Student: How does a binder grip a surface that mixes greasy, charged and backbone groups, when every polar atom it buries must give up water? Here the target is a DsrE/DsrF-like family protein from Bacillales.

Target: MHIGIMITAAPGSASLFTAERLIRAVLARQWNISLFFMDNGVQAMNRFLPLLTDGQPPSSENRLQCIVCAHNCEERGIQISSEIKAGSQADWARIVNEAERVMVFG

Starting nanobody: QVQLVESGGGSVQAGGSLRLSCAASGSTSRIVFYGWFRQAPGKEREGVAALFTIDGSAYYADSVKGRFTVSLDNAKNTVYLQMNSLKPEDTALYYCAALASPDVTGGVSEYIKYWGQGTQVTVSA

Backbone model:
């Protein structure tokens, strides 16, 4: 199973707590997640960094891919963390192609 | 429910042009994204072009930039892919996809993905 997730919610939004809980549950099932930050959601990317290291079950496979819209980061003066791929809406189109389910947290 | 029907595929010589259409019907007012995808024989399906309906912004794969144009006619709920300067490498089954938002209740939504049946494009050397 592959879940595509878009984050547009700003830091402090209740939906980010729900997104984190959902992501942890999906990773515990050893499903794949593509996580895409855009618009105001680019401000929240660092909140999700711990999920890349400590929120996953024991496994040799990385099932969480994080991508952030580079243009939206540039607009807001935000530096992109080294663990997160600098991307664009073309990456979202790819996620739409590959994922079975698509969710938006706004 | 949304239905997508592609048309406009066919055979052309290299250097030729085709225009694909994707007519959307049903609950189309909630569509937030249209995409064109293609799958060549023996290859994985890949993104070709995409259009966000809120601002009309369009994105293209590097292999088609400058040759393909995506556009939307809101009155007809039809997205187009204009393909110019076609190459044999563009031969593929072309799919239209749409994402529709559900009725919104709060900050979390599962978007529903719809696919068309595909339309074949064949480009002869």
């Amino acid at each position: 199973m592959h879940i595509g997730i878009m984050i547009t919610a700003a830091p402090g939004s209740a939906s980010l707590f729900t997104a984190e809980r959902l992501i942890r549950a999906v990773l515990a099932r050893q499903w794949n997640i593509s996580l895409f930050f855009m618009d105001n959601g680019v401000q929240a990317m660092n909140r999700f960094l711990p999920l890349l290291t400590d929120g996953q079950p024991p496994s040799s496979e990385n099932r969480l891919q994080c991508i952030v819209c580079a243009h939206n980061c540039e607009e807001r003066g935000i530096q992109i963390s080294s663990e997160i791929k600098a991307g664009s809406q073309a990456d979202w189109a790819r996620i739409v192609n590959e994922a079975e389910r698509v969710m938006v947290f706004g | 429910q949304v239905q997508l029907v592609e048309s406009g595929g066919g055979s052309v010589q290299a250097g030729g042009s085709l225009r694909l259409s994707c007519a959307a019907s049903g609950s189309t007012s909630r569509i937030v994204f249209y995409g064109w995808f293609r799958q060549a024989p023996g290859k994985e399906r890949e993104g070709v072009a995409a259009l966000f309906t809120i601002d009309g912004s369009a994105y293209y794969a590097d292999s088609v930039k400058g040759r393909f144009t995506v556009s939307l006619d809101n009155a007809k709920n039809t997205v187009y892919l204009q393909m110019n300067s076609l190459k044999p490498e563009d031969t593929a089954l072309y799919y239209c996809a749409a994402l529709a938002s559900p009725d919104v209740t709060g900050g979390v939504s599962e978007y529903i993905k719809y696919w068309g049946q595909g339309t074949q494009v064949t480009v002869s050397a």

Tutor: It needs both a close fit and replacement hydrogen bonds. All structures and outcomes here are computed, not measured. Numbering is sequential along each chain, without an antibody scheme, and swaps are always in the binder.

Student: The start has no reliable pose, so its contacts are unknown. What happens to predicted binding with F33A in CDR1?

Tutor: It likely goes down. Removing the ring yields no reliable pose either, so contacts cannot explain why.

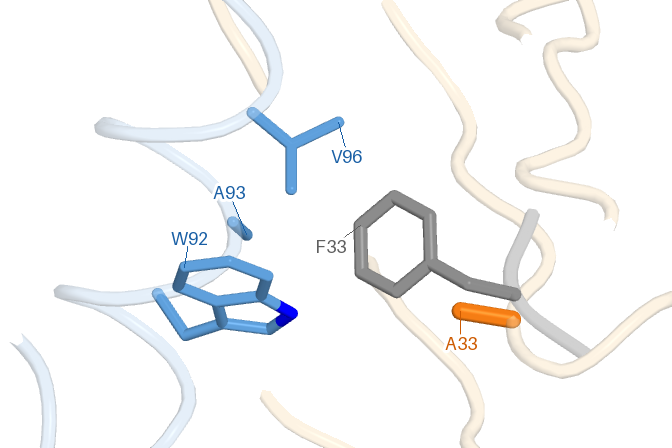
F33A near target W92, A93 and V96, with the old side chain gray, the new orange and target residues blue. Each close-up shows one of several predicted models, with close polar atoms joined by dashes; the text follows the consensus of the predictions, so the two can differ.

Student: Could Y59K in CDR2, with G107Q and E110D in CDR3, tighten the modelled hold?

Tutor: No, a looser hold is predicted. The pose remains uncertain, and no single swap can be blamed.

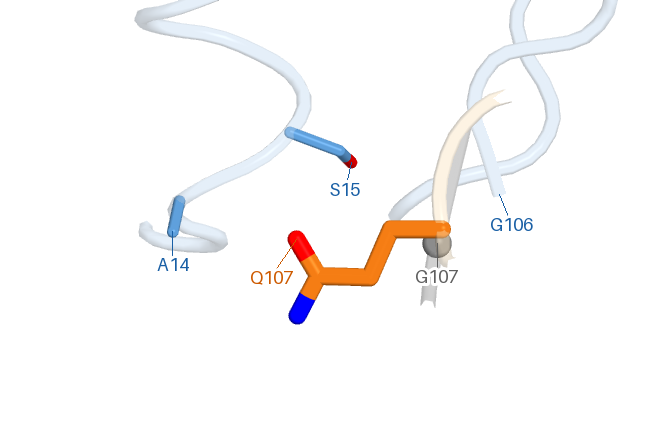
G107Q near target A14, S15 and G106.

Student: Do G107R, Y111L and K113R in CDR3 improve predicted affinity?

Tutor: No, poorer affinity is expected, again without a trustworthy pose. The start remains the running best.

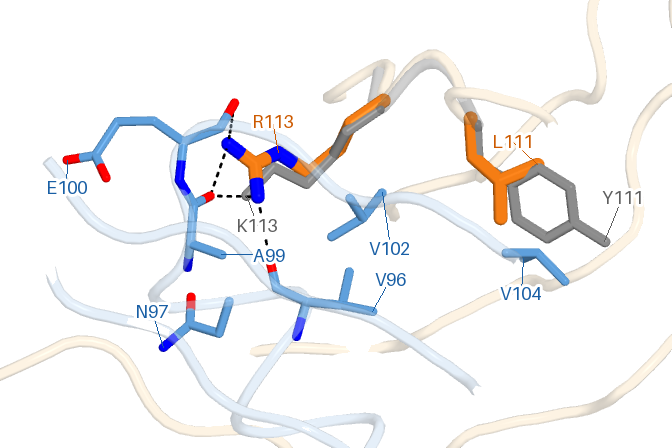
K113R and Y111L near target V96, N97, A99, E100, V102 and V104.

Student: What happens with T105S, S109K and I112T, also in CDR3?

Tutor: Binding likely goes up, making this the running best. A pose emerges, with binder K109 hydrogen bonding to target V104, backbone to backbone. S105 and T112 make no lasting contact. The trio may help CDR3 lie along the target's strand, though credit cannot be divided.

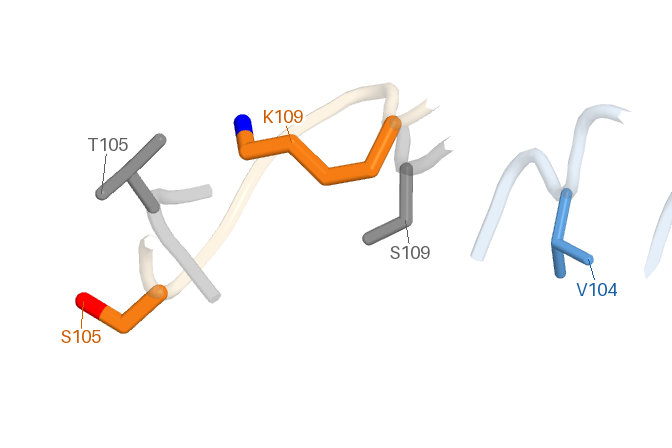
S109K and T105S near target V104.

Student: In CDR2, F52 now rests against target Q89 and W92, S57 grazes Q89, and Y59 covers Q89, A90 and A93. Could F52L, S57G and Y59D tighten the hold?

Tutor: No, a much looser hold is predicted, with no dependable pose. Losing two rings probably uncovers the target's helix, and aspartate is a poor partner for alanines.

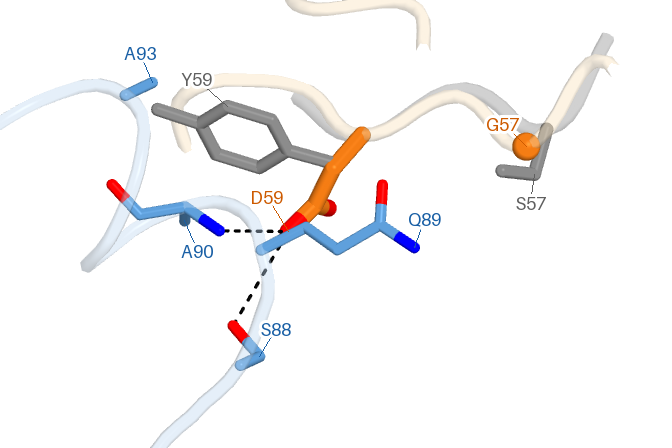
Y59D and S57G near target S88, Q89, A90 and A93.

Student: Binder S57 grazes target Q89, K109 pairs with V104's backbone, and Y111 pairs with V102's while leaning on V104. Do S57F, K109R and Y111K improve affinity?

Tutor: No, far poorer affinity is expected, and the pose becomes uncertain. Putting a charge beside the target's valines is one possible cause.

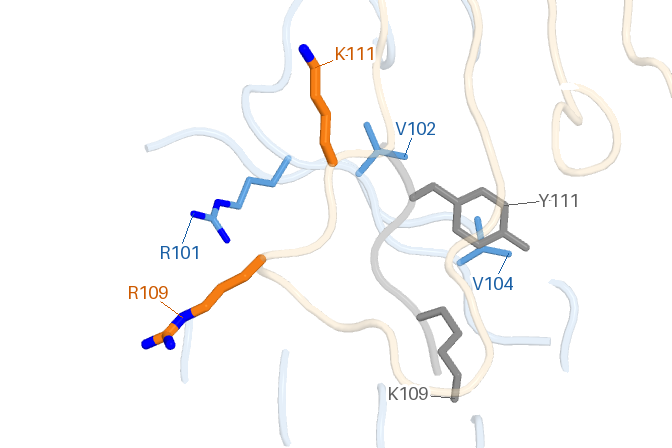
K109R and Y111K near target R101, V102 and V104, with the designs superimposed.

Student: Binder P102, in CDR3, has no lasting contact. What happens with P102I?

Tutor: Binding likely drops sharply, and no reliable pose remains. Contacts don't explain it; proline's rigidity may support the loop in this design.

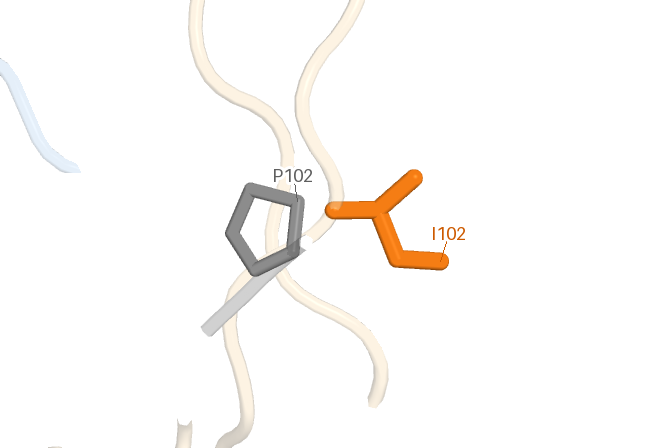
P102I, with no target residue close enough to draw.

Student: Binder F33 lies against target W92, A93 and V96, while P102 and D103 lack stable contacts. Could F33A, P102I and D103S together tighten the hold?

Tutor: Yes, a tighter hold is predicted, and all three carry forward. A33 only brushes target V96, and I102 target R101; S103 has no regular partner. Binder F52 shifts from target Q89 onto A93 and V96. Binder R45 loses its hydrogen bonds to target N97, while K113 gains one to that residue's backbone. Perhaps the smaller alanine lets the interface resettle. F33A and P102I each lost alone, so context evidently matters.

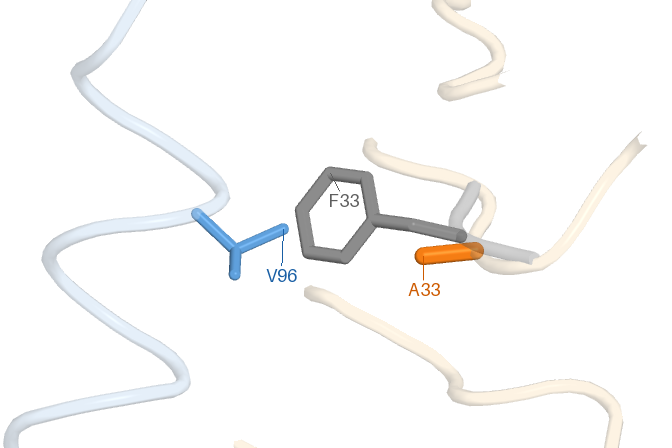
F33A near target V96, with the designs superimposed.

Student: Binder F52 covers target W92, A93 and V96, V108 meets F105, and Y111 contacts V102 and V104. Do F52Y, V108E and Y111F improve affinity?

Tutor: No, predicted affinity is far poorer, without a credible pose. A hydroxyl and a carboxylate at greasy contacts could both be costly, as could losing Y111's hydroxyl.

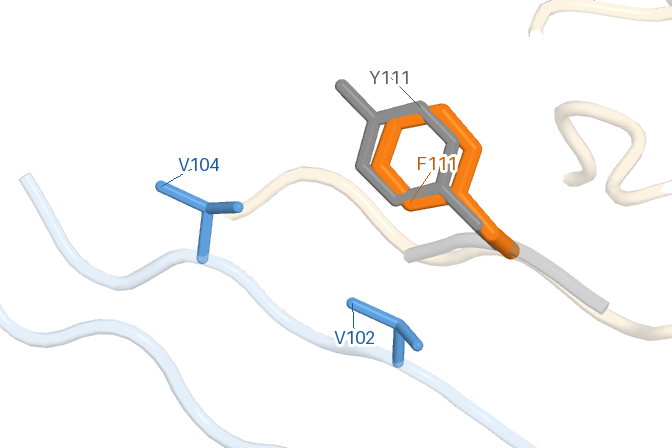
Y111F near target V102 and V104.

Student: Binder L99, in CDR3, sits against target V102. What happens with L99V?

Tutor: Binding likely falls steeply, and the pose is no longer dependable. Valine is also greasy, but probably too short to fill leucine's space.

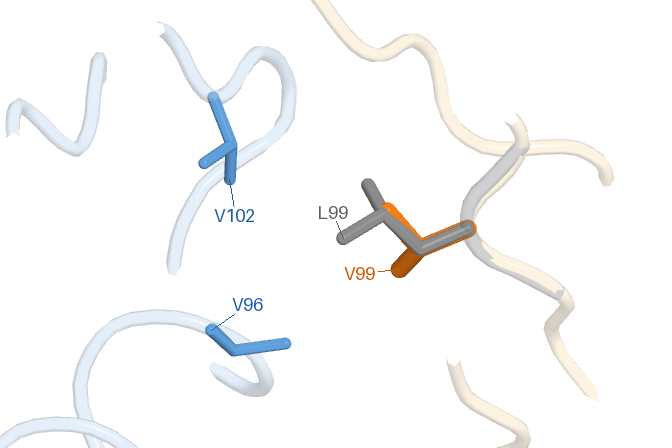
L99V near target V96 and V102, with the designs superimposed.

Student: Binder V32, in CDR1, has no consistent contact. Could V32Y tighten the hold?

Tutor: Yes, a much tighter hold is predicted, giving a new running best. Y32 hydrogen bonds to target W92, although binder K113 stops packing against target N97. Tyrosine's long, hydroxyl-tipped side chain presumably reaches a partner that valine cannot.

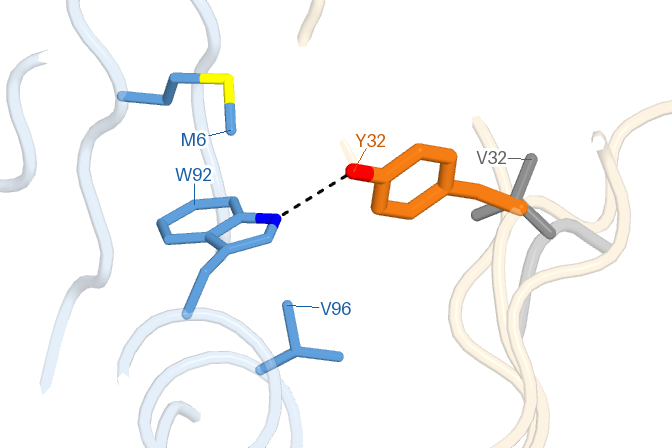
V32Y near target M6, W92 and V96.

Student: Binder T28, in CDR1, also lacks a stable contact. Does T28V improve affinity?

Tutor: No, about equal affinity is expected, so it is not kept. Valine finds no partner either, suggesting this position lies outside the interface.

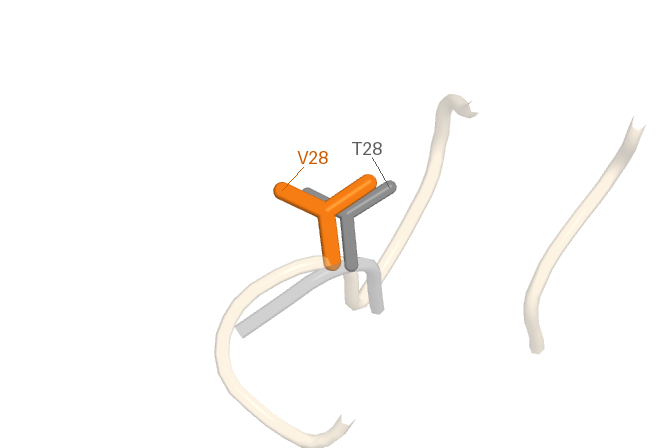
T28V, with no target residue close enough to draw.

Student: Binder S57 now has no lasting contact. What happens with S57G alone?

Tutor: Binding likely stays put, and the running best stands. Glycine makes no regular contact, while binder K113 regains its packing against target N97. This suggests that the ring losses mattered more in the earlier CDR2 variant.

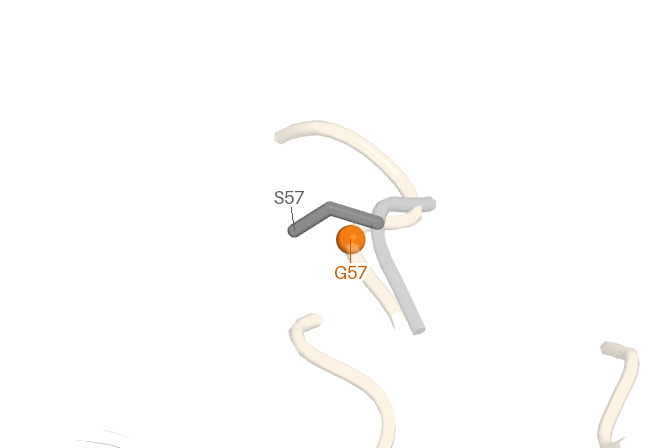
S57G, with no target residue close enough to draw.

Student: Binder Y111 both rests on target V102 and pairs with its backbone. Could Y111T tighten the hold?

Tutor: No, the modelled hold is far looser, with no trustworthy pose. Threonine can make the same backbone bond, so the large side chain probably helps seat this stretch.

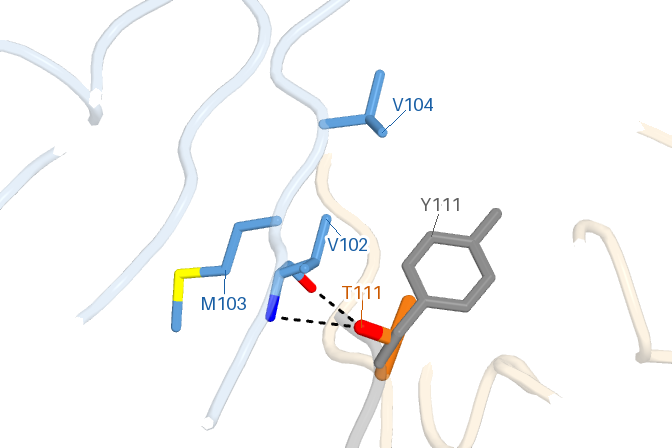
Y111T near target V102, M103 and V104.

Student: Binder R30 has no stable partner, Y32 bonds to target W92, and K109 pairs with target V104. Do R30S, Y32V and K109S improve affinity?

Tutor: No, far poorer affinity is predicted. S109 keeps the backbone bond, and binder Y111 and K113 gain packing on target V104 and N97 respectively. But S30 and V32 make no lasting contact. The lost W92 bond is the likeliest cause, given what V32Y did alone.

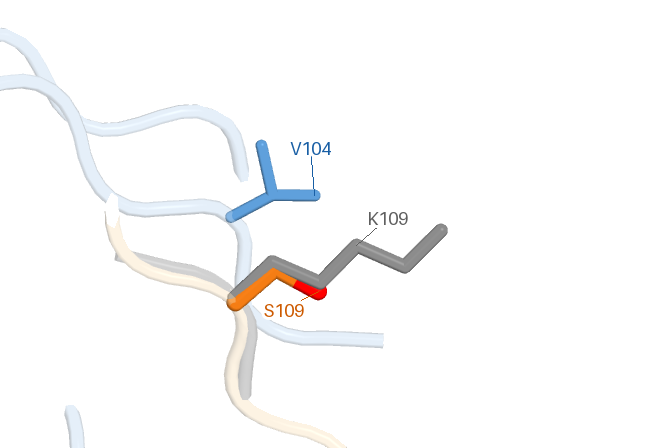
K109S near target V104.

Student: Binder F52 covers target W92, A93 and V96, G106 brushes S15, and Y111 engages V102. What happens with F52L, G106R and Y111N?

Tutor: Binding likely drops sharply, leaving no reliable pose. Two packing rings disappear, and arginine may crowd the loop; their effects cannot be separated.

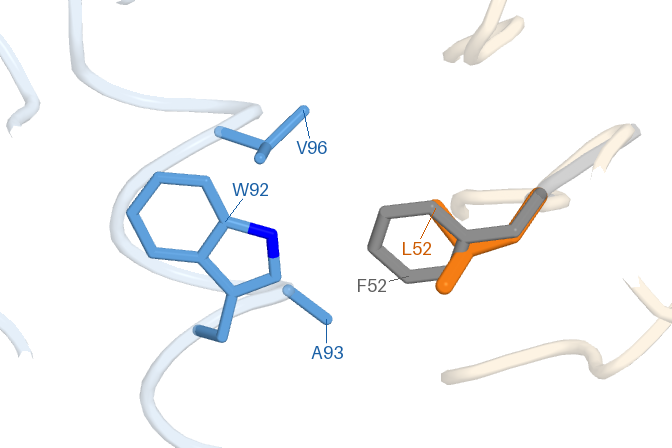
F52L near target W92, A93 and V96, with the designs superimposed.

Student: Which design is best overall?

Tutor: The one carrying V32Y, F33A, P102I, D103S, T105S, S109K and I112T. It has a confidently modelled interface and is predicted to bind far better than the start.

Final design: QVQLVESGGGSVQAGGSLRLSCAASGSTSRIYAYGWFRQAPGKEREGVAALFTIDGSAYYADSVKGRFTVSLDNAKNTVYLQMNSLKPEDTALYYCAALASISVSGGVKEYTKYWGQGTQVTVSA

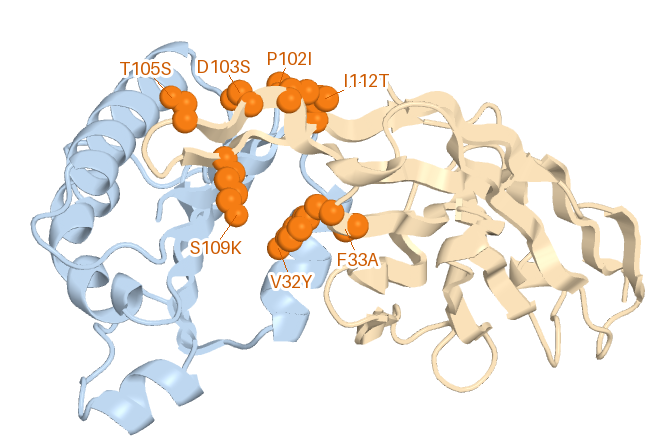
The final complex, with the target pale blue, the binder pale orange and side chains that differ from the start as orange spheres.

Student: So what does this target want?

Tutor: The predictions favor a binder that engages both its strand and its helix. Along the strand, binder G107, K109 and Y111 pair with the backbones of target G106, V104 and V102; that bond at 109 also forms with serine. Greasy side chains pack alongside: binder L99 on target V96 and V102, V108 on F105, and Y111 on V102. Binder E110 forms a salt bridge with target R101.

On the helix, they favor aromatic residues: binder Y32 bonding to target W92, F52 over W92, A93 and V96, and Y59 over Q89, A90 and A93. Binder K113 bonds to the backbones of target V96, N97 and A99.

The clearest things to avoid are shortening binder L99, shrinking Y111 and giving up Y32. Replacing F52 or Y59, or putting a charge at 108, also looks risky, though those swaps only appear in combinations.